The starting design was a 113-residue nanobody (VHH) that sat against helices and a loop of the CarD-like/TRCF RNAP-interacting domain-containing protein from unclassified Candidatus Fermentibacteria. Every structure and outcome here was computed, and none was measured.

Target sequence: MRFLVSDMVVHPIHGAGTISEISVKNISGECTECVVVDLMVGNAGVLLPVDSLEDTGLRHIVDESTLDAALGMLADKPRELPGDWRRRIENLRERVHSGDPRLVATAVRDIVARAGHSKVNPSEKRVLSEAIGVLAGEVALVKKMDVTTARRLVERRAGVHPDV

Starting nanobody: QVQLQESGGGLVQAGGSLRLSCAASGNTSGLLMMGWYRQAPGKEREFVAAIDDDGTAFYADSVKGRFTISRDNAKNTVYLQMNSLKPEDTAVYYCASFETSYWGQGTQVTVSS

The predicted pose of the binder on its target:
């Protein structure tokens, strides 16, 4: 997959953003061609070597129909998460870092459902916040709205309370 | 299963005002966030404003302070009050449901200098 300046992209870990620059950078004394991705959430830039882009899992944003399907999954019947908290966190992080907005949406759905009948620990709250951020960043790019509006859309669809 | 019908567009002088309406009909129970995009000829569509079902509003920077979005849930209708209109606001304005990508047919707003 070829990437160009102004392309809208998603990094599986860092989330959605726009390529602002492709240039040679001096990294630890070595000149390397890099892309700079300006992230939607956190207003930070991420520097990625061009040679490593396929290995990182960087991709272009999905089309609107795929994103609408992911948003619809936020309201689907939730699935039970593992009872063991370490297995639960591992399961959720795997979905959130998959790079697939549908899997990210299922993580949000399932954490929110658990919060309705169980106490959510700090690690689960952190995963939830991360998942909402990743999804909201892609929504903002695809639907051409700011990230604050996109986050509200995700939260309302998922049934997230302001305290979570 | 949702139909969105815009009204209220027209021709207005710069500095003038218009109020757009969007009536939703059909299966409206899932309409949480609604609002407006606009598209000028030869340009990409642009987000204008959104309002959720509890009345929280969001605005593009280009219209903030001049436009006000509001909602009457009893009538399933969203309004866009447009004040201090500029020639740059000339566009077709589309009502939208943001979760499901339903769109109205659009209403033309033309602001003359």
């Amino acid at each position: 997959m070829r990437f160009l300046v102004s392309d809208m992209v998603v990094h599986p870990i860092h989330g959605a953003g726009t390529i602002s620059e492709i240039s040679v950078k001096n990294i630890s004394g070595e000149c390397t061609e890099c892309v700079v991705v300006d992230l939607m959430v956190g207003n930070a830039g991420v520097l990625l070597p061009v040679d490593s882009l396929e290995d990182t899992g960087l991709r272009h944003i999905v089309d609107e129909s795929t994103l609408d399907a992911a948003l619809g999954m936020l309201a689907d019947k939730p699935r039970e998460l593992p009872g063991d908290w370490r297995r639960r966190i591992e399961n959720l992080r795997e979905r959130v870092h998959s790079g697939d907005p549908r899997l990210v949406a299922t993580a949000v759905r399932d954490i929110v459902a658990r919060a309705g009948h169980s106490k959510v620990n700090p690690s689960e709250k952190r995963v939830l916040s991360e998942a909402i951020g990743v999804l909201a960043g892609e929504v903002a790019l695809v639907k051409k709205m700011d990230v604050t509006t996109a986050r509200r859309l995700v939260e309302r669809r998922a049934g997230v309370h302001p305290d979570v | 299963q949702v139909q969105l019908q815009e009204s209220g567009g027209g021709l207005v002088q710069a500095g003038g005002s218009l109020r757009l309406s969007c009536a939703a009909s059909g299966n409206t129970s899932g309409l949480l966030m609604m609002g407006w995009y606009r598209q000028a000829p030869g340009k990409e569509r642009e987000f204008v404003a959104a309002i959720d079902d509890d009345g929280t509003a969001f605005y593009a920077d280009s219209v903030k302070g001049r436009f006000t979005i509001s909602r009457d849930n009893a009538k399933n209708t969203v309004y866009l009050q447009m004040n201090s209109l500029k020639p740059e606001d000339t566009a077709v304005y589309y009502c939208a449901s943001f979760e499901t990508s339903y769109w109205g047919q659009g209403t033309q707003v033309t602001v003359s200098s």

Residues are numbered sequentially along each chain, not by an antibody scheme. The binder's CDR2 turned D52, D53 and D54 toward the target's R152 and R156, with F58 and the CDR1 residues L32 and M33 lying along the same helix. In CDR3, F98 rested on the target's M145 and L153, while S101 hydrogen-bonded to its E64, D68 and K143. The framework took part too: Y37 bonded to the backbone of target K143, F47 covered target M145 and T149, and E44 and R45 formed salt bridges with target K144 and E64, respectively. Each trial made one or more swaps in the incumbent, the best design up to that point.

The first trial, L32→W, replaced a CDR1 leucine that lay against the target's R156 with the largest aromatic side chain. The predicted effect was strongly negative. The model could not place the variant reliably, so there were no new contacts to read. An indole can stack on arginine, but here it may have needed more room than the loop allowed.

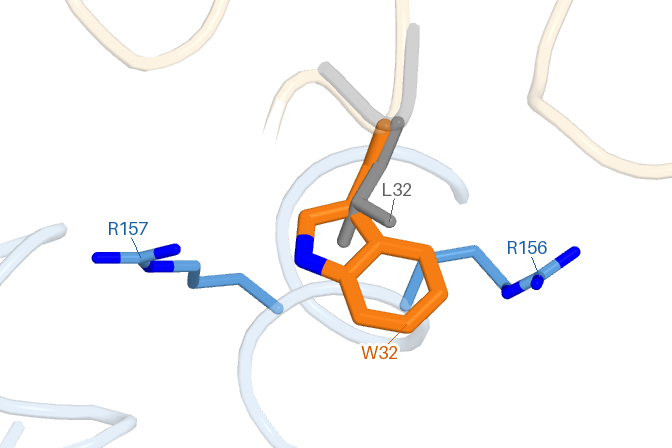
L32→W beside target R156 and R157, with the old side chain in gray, the new one in orange and target residues in blue. Each close-up shows one of several predicted models, with close polar atoms joined by dashes; the discussion ignores those that don't recur across predictions.

Trial 2 combined D52→N + F58→L in CDR2. The aspartate had formed a salt bridge with target R152, and the phenylalanine had covered target T148, T149 and R152. By the model, this variant was far less likely to bind, and it had no dependable position on the target. Taking both a charge and a flat ring away from the same arginine plausibly cost too much, though the two losses could not be separated.

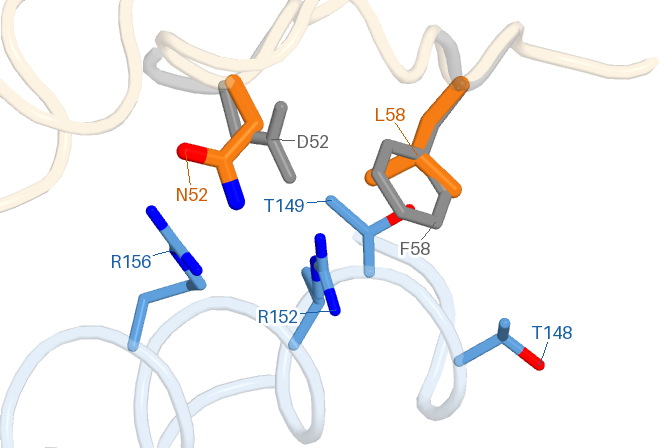
D52→N + F58→L, superimposed on the incumbent's pose, with target T148, T149, R152 and R156.

In trial 3, D53→N + F98→Y neutralized the acid paired with target R156 and added a hydroxyl to the CDR3 ring that touched target M145 and L153. The pair had a large negative predicted effect. The arrangement of the complex became uncertain, and either the missing charge or a polar group on an apolar patch could have been responsible.

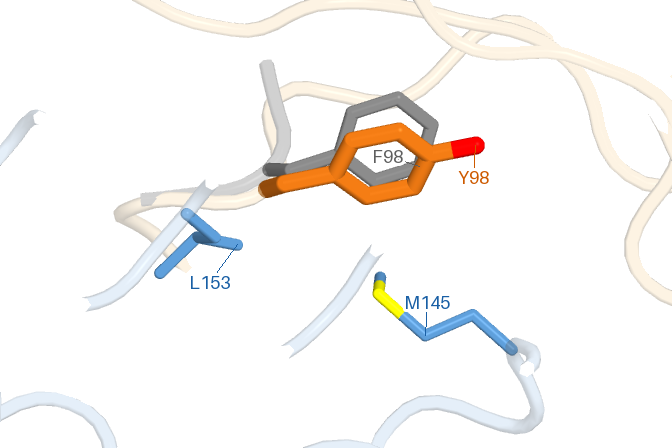
The F98→Y swap of trial 3, with target M145 and L153.

Trial 4 made the CDR3 swap S101→R, where the serine had hydrogen-bonded to the target's E64, D68 and K143. Binding became much less likely, by the model, and no clear binding mode emerged. Arginine might seem a natural partner for the target's acids, but it is far longer than serine and would bring a positive charge near K143. Crowding or repulsion probably outweighed any attraction.

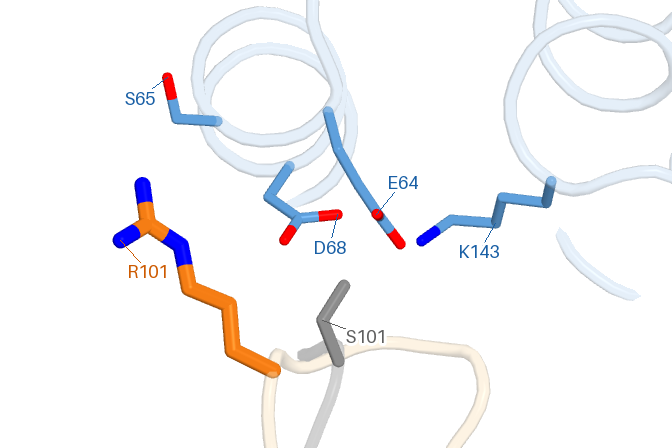
S101→R, laid over the incumbent's pose, among target E64, S65, D68 and K143.

Trial 5 took F98→Y alone. Besides resting its ring on target M145 and L153, the phenylalanine had bonded through its backbone to target K143. The predicted effect was sharply negative, with no trustworthy placement of the nanobody. The added hydroxyl was thus enough by itself, which suggested that the site disliked extra length or polarity. It also meant that trial 3 said little about D53→N.

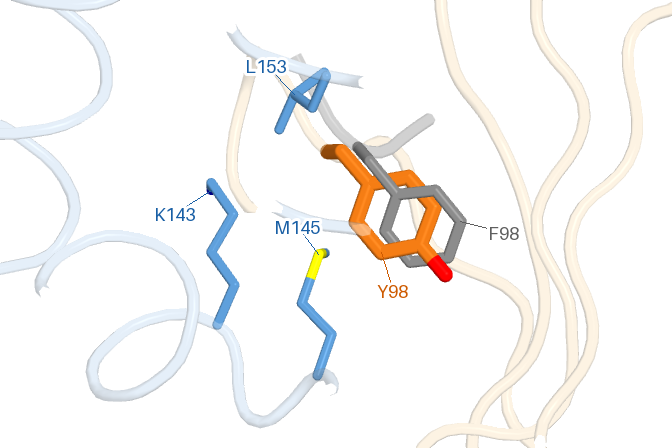
F98→Y with target K143, M145 and L153.

At the same position, trial 6 introduced F98→E, putting a carboxylate where the ring had met target M145 and L153. The model rated this nanobody far less likely to bind and left its orientation unresolved. Although the target carried lysines and arginines nearby, this particular patch was hydrophobic, and stripping water from a charge there was probably costly.

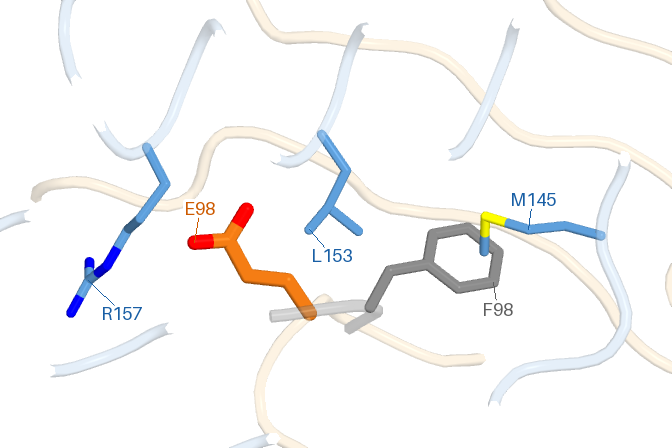
F98→E, superimposed on the incumbent's pose, with target M145, L153 and R157.

Trial 7, L32→Y + F98→W, enlarged both the leucine beside target R156 and the ring over target M145 and L153. A heavily negative predicted effect followed, and the modelled complex was too uncertain to interpret. Excess bulk was a reasonable guess at either position, in line with the earlier single swaps, but neither could be blamed alone.

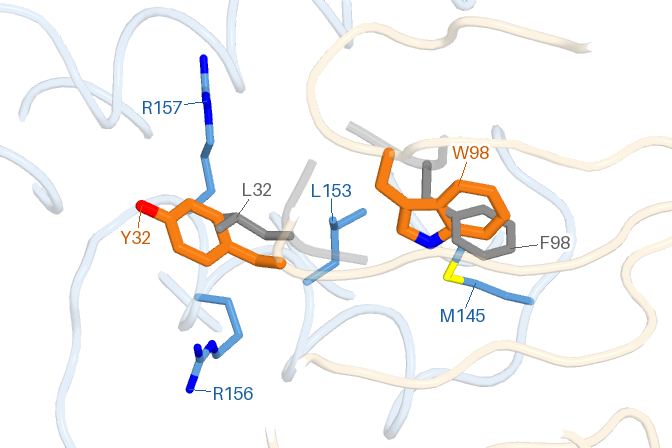
L32→Y + F98→W with target M145, L153, R156 and R157.

Trial 8 paired T56→E + F58→H in CDR2. The threonine had only grazed target R152, while the phenylalanine had lain across target T148, T149 and R152. The predicted effect was positive, and this design became the incumbent. E56 now lay along R152 and formed a salt bridge with it, while H58 stayed against T149 and R152 and added a hydrogen bond to T149. Elsewhere, binder L32 reached target R157 and binder D54 paired with target R156, although the framework's R45 lost its bridge to target E64. Another acid by the arginine and a polar ring by the threonine both made chemical sense, and either or both may have produced the gain.

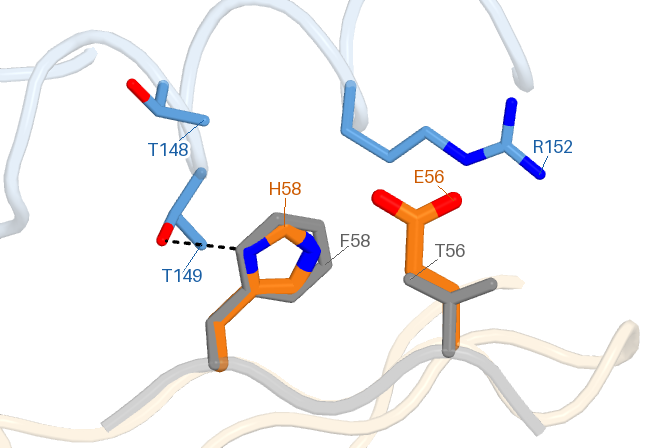
T56→E + F58→H with target T148, T149 and R152.

With those swaps carried forward, trial 9 reversed a CDR3 charge through E99→R. In the new incumbent, the glutamate only brushed target D68, L71 and L153. The variant was much less likely to bind, by the model, which found no settled fit for it. Such light contacts did not explain so large a drop, though a long cation may have been unwelcome near the target's arginine-rich helix.

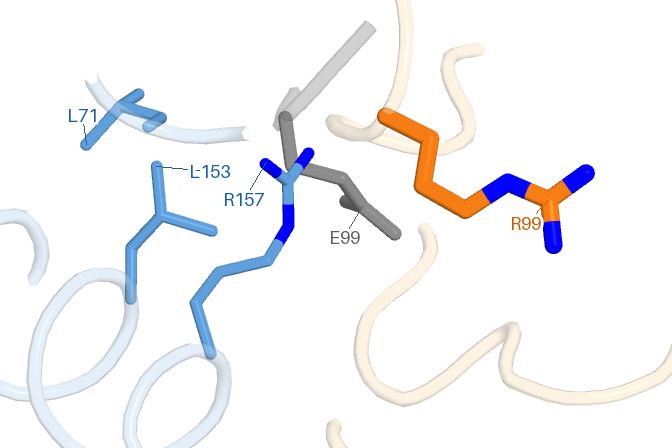
E99→R with target L71, L153 and R157.

Trial 10, D53→Y, exchanged the CDR2 aspartate that bridged to target R156 for an aromatic residue. Here the predicted effect was negative. The tyrosine made only glancing contact with R156, and the binder's neighboring D54 lost its salt bridge to target R152. The ring apparently offered too little packing to replace a charge pair.

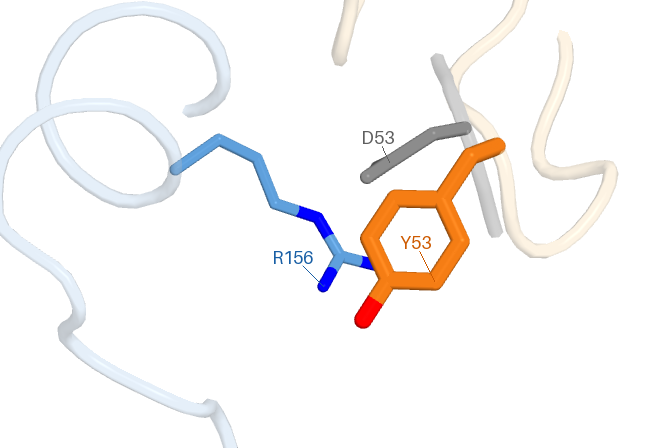
D53→Y beside target R156.

In trial 11, M33→I + H58→F changed the CDR1 methionine that touched target R152 and L153, and restored phenylalanine where histidine had hydrogen-bonded to target T149. The model judged binding far less likely and gave no reliable geometry. Since phenylalanine had been tolerated in the starting design, suspicion fell on the shorter, branched isoleucine, but that swap was never tested alone.

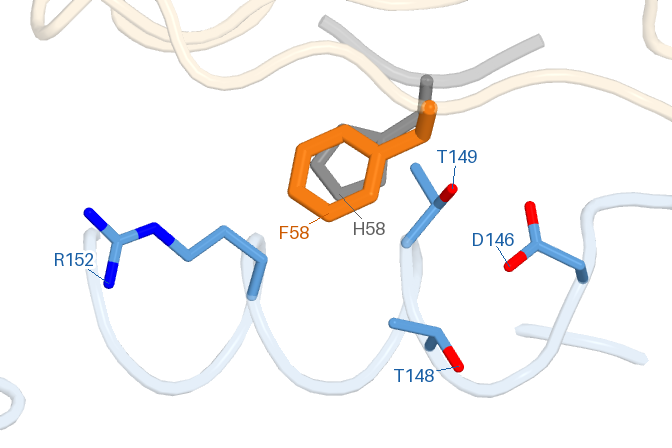
The H58→F swap of trial 11, with target D146, T148, T149 and R152.

Trial 12 applied L32→F + F98→Y. The leucine by then touched target R156 and R157, and the phenylalanine still sat on target M145 and L153. Their joint predicted effect was strongly negative, and the nanobody's position could not be established. F98→Y had already done comparable harm alone, so little could be concluded about phenylalanine at position 32.

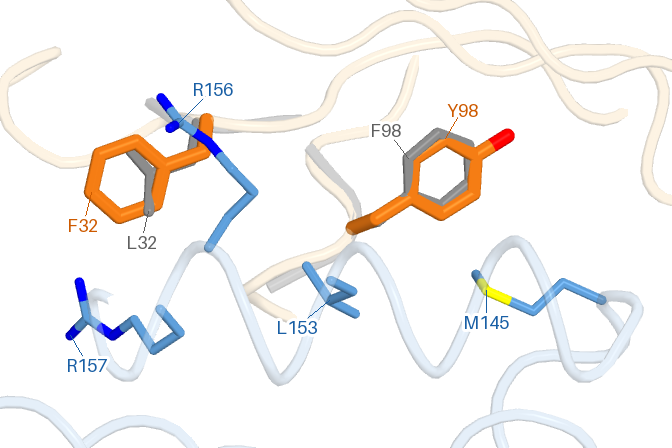
L32→F + F98→Y with target M145, L153, R156 and R157.

Trial 13 lengthened a CDR2 acid by one methylene with D54→E. The aspartate had formed salt bridges with target R152 and R156. By the model, the variant was more likely to bind, and it took over as the incumbent. E54 kept those bridges and also lay against R156, while the framework's R45 regained its pairing with target E64. The extra reach probably added contact along the arginine without sacrificing the charge match.

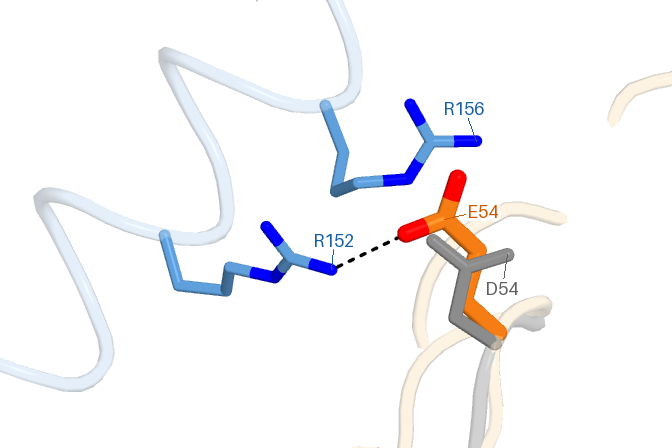
D54→E with target R152 and R156.

On that background, trial 14 made Y59→F + E99→R. The CDR2 tyrosine had no persistent contact with the target, and the glutamate lightly touched target D68, L71 and L153. The predicted effect was large and negative, leaving no credible docked arrangement. The charge reversal was the likelier cause, given trial 9, and any effect of Y59→F remained hidden.

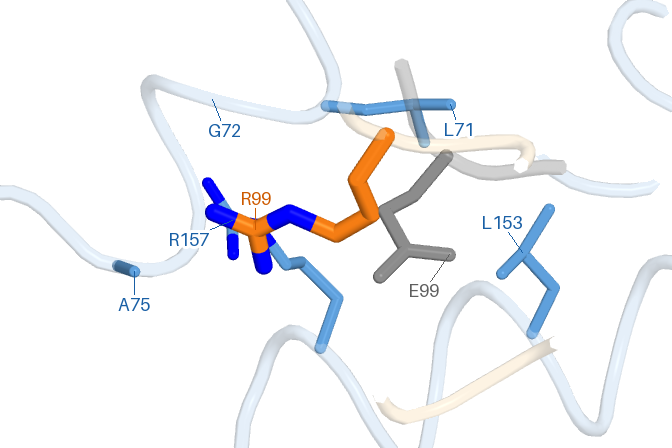
The E99→R swap of trial 14, laid over the incumbent's pose, with target L71, G72, A75, L153 and R157.

Trial 15, D52→E, lengthened the aspartate that paired with target R152 and leaned on target R156. This left the nanobody less likely to bind, by the model. E52 itself bridged to both arginines, but binder E54 lost its salt bridge to R152 and binder E56 no longer packed against that residue. The longer acid seemed to gain at its neighbors' expense, a reason to judge a charged cluster as a whole.

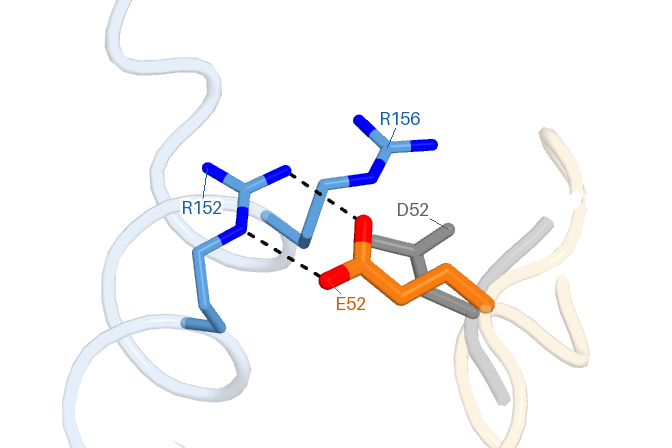
D52→E with target R152 and R156.

In trial 16, F98→I put a branched aliphatic side chain in place of the ring on target M145 and L153. The predicted effect was positive, making this the new incumbent. I98 kept the backbone hydrogen bond to target K143 and nestled against K143 and M145, no longer against L153. The binder's M33, E99 and S101 gained packing on target T149, L153 and E64, respectively, while its R45 lost the bridge to E64 and its F47 lost contact with T149. A smaller side chain that remained hydrophobic may have let the loops settle closer.

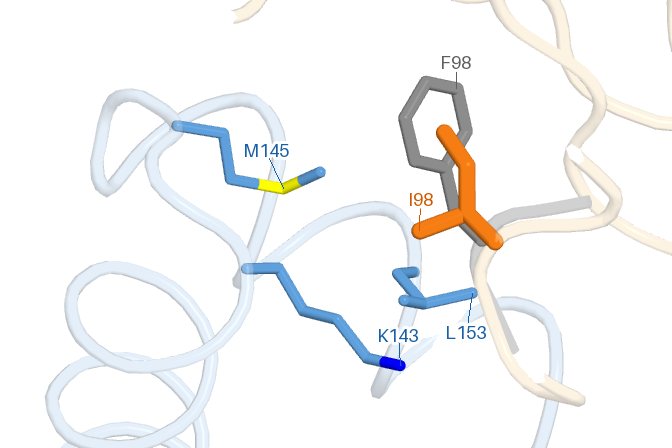
F98→I with target K143, M145 and L153.

Trial 17 made D53→E, extending the acid that paired with target R156. The predicted effect was essentially neutral, and the incumbent was retained. Glutamate formed the same salt bridge. Set beside the tyrosine result, this suggested that charge mattered more than exact length at position 53.

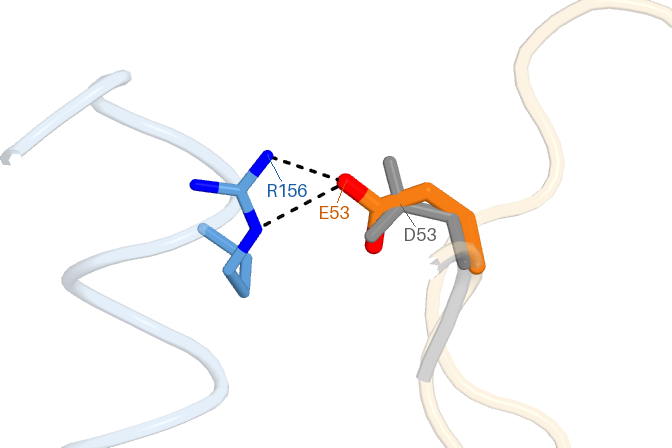
D53→E beside target R156.

Trial 18 combined D52→Q + S101→T. The aspartate had bridged to target R152 and touched R156, and the serine had bonded to target E64, D68 and K143. The model found the variant less likely to bind. Q52 merely skimmed target R152, L153 and R156, while T101 kept the bonds to D68 and K143 but touched E64 without bonding to it. Target R152 also lost its packing with binder M33 and its bridge to binder E54. Either weakened network could have accounted for the decline.

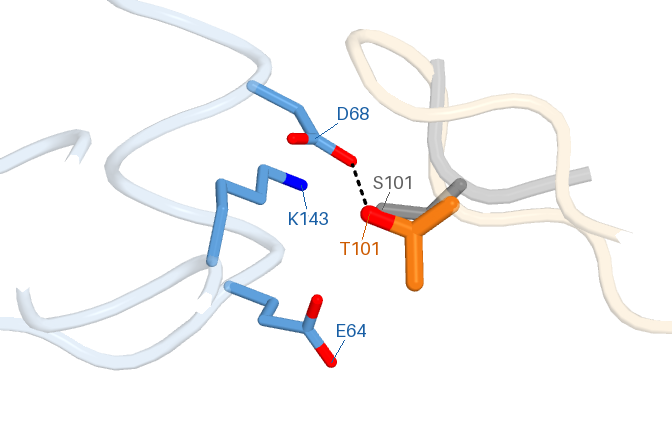
The S101→T swap of trial 18, with target E64, D68 and K143.

The best design overall came from trial 16 and carried D54→E + T56→E + F58→H + F98→I. By the model, it was far more likely to bind than the starting nanobody, and its interface was predicted with confidence.

Final nanobody: QVQLQESGGGLVQAGGSLRLSCAASGNTSGLLMMGWYRQAPGKEREFVAAIDDEGEAHYADSVKGRFTISRDNAKNTVYLQMNSLKPEDTAVYYCASIETSYWGQGTQVTVSS

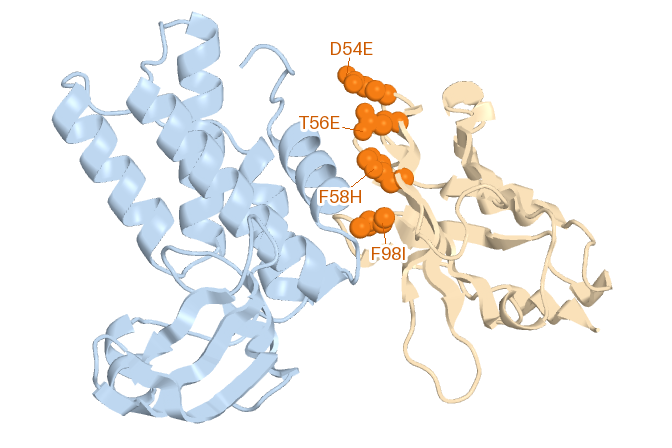
The whole final complex, with the target in pale blue, the binder in pale orange and the side chains that differ from the start as orange spheres.

The predictions favored a binder that surrounded the target's R152 and R156 with CDR2 acids, each of a suitable length: aspartate at 52, either acid at 53, and glutamate at 54. Glutamate at 56 and histidine at 58, the latter hydrogen-bonding to target T149, were favored as a pair. In CDR3, they favored a compact hydrophobic residue at 98 against target K143 and M145, and a small serine at 101 among target E64, D68 and K143. The binder's L32 and M33 supplied packing along the arginine-bearing helix, while framework Y37, E44 and F47, never varied, held the target's K143 to M145 loop.

The predictions argued against tryptophan at binder position 32, tyrosine at 53, tyrosine or glutamate at 98, and arginine at 99 or 101. Other aromatics at 32, isoleucine at 33, neutral amides at 52 and tryptophan at 98 also looked unpromising, though they appeared only alongside other swaps. Overall, the modelled target preferred well-placed negative charge at its arginines and modestly sized apolar side chains on the surface beside them.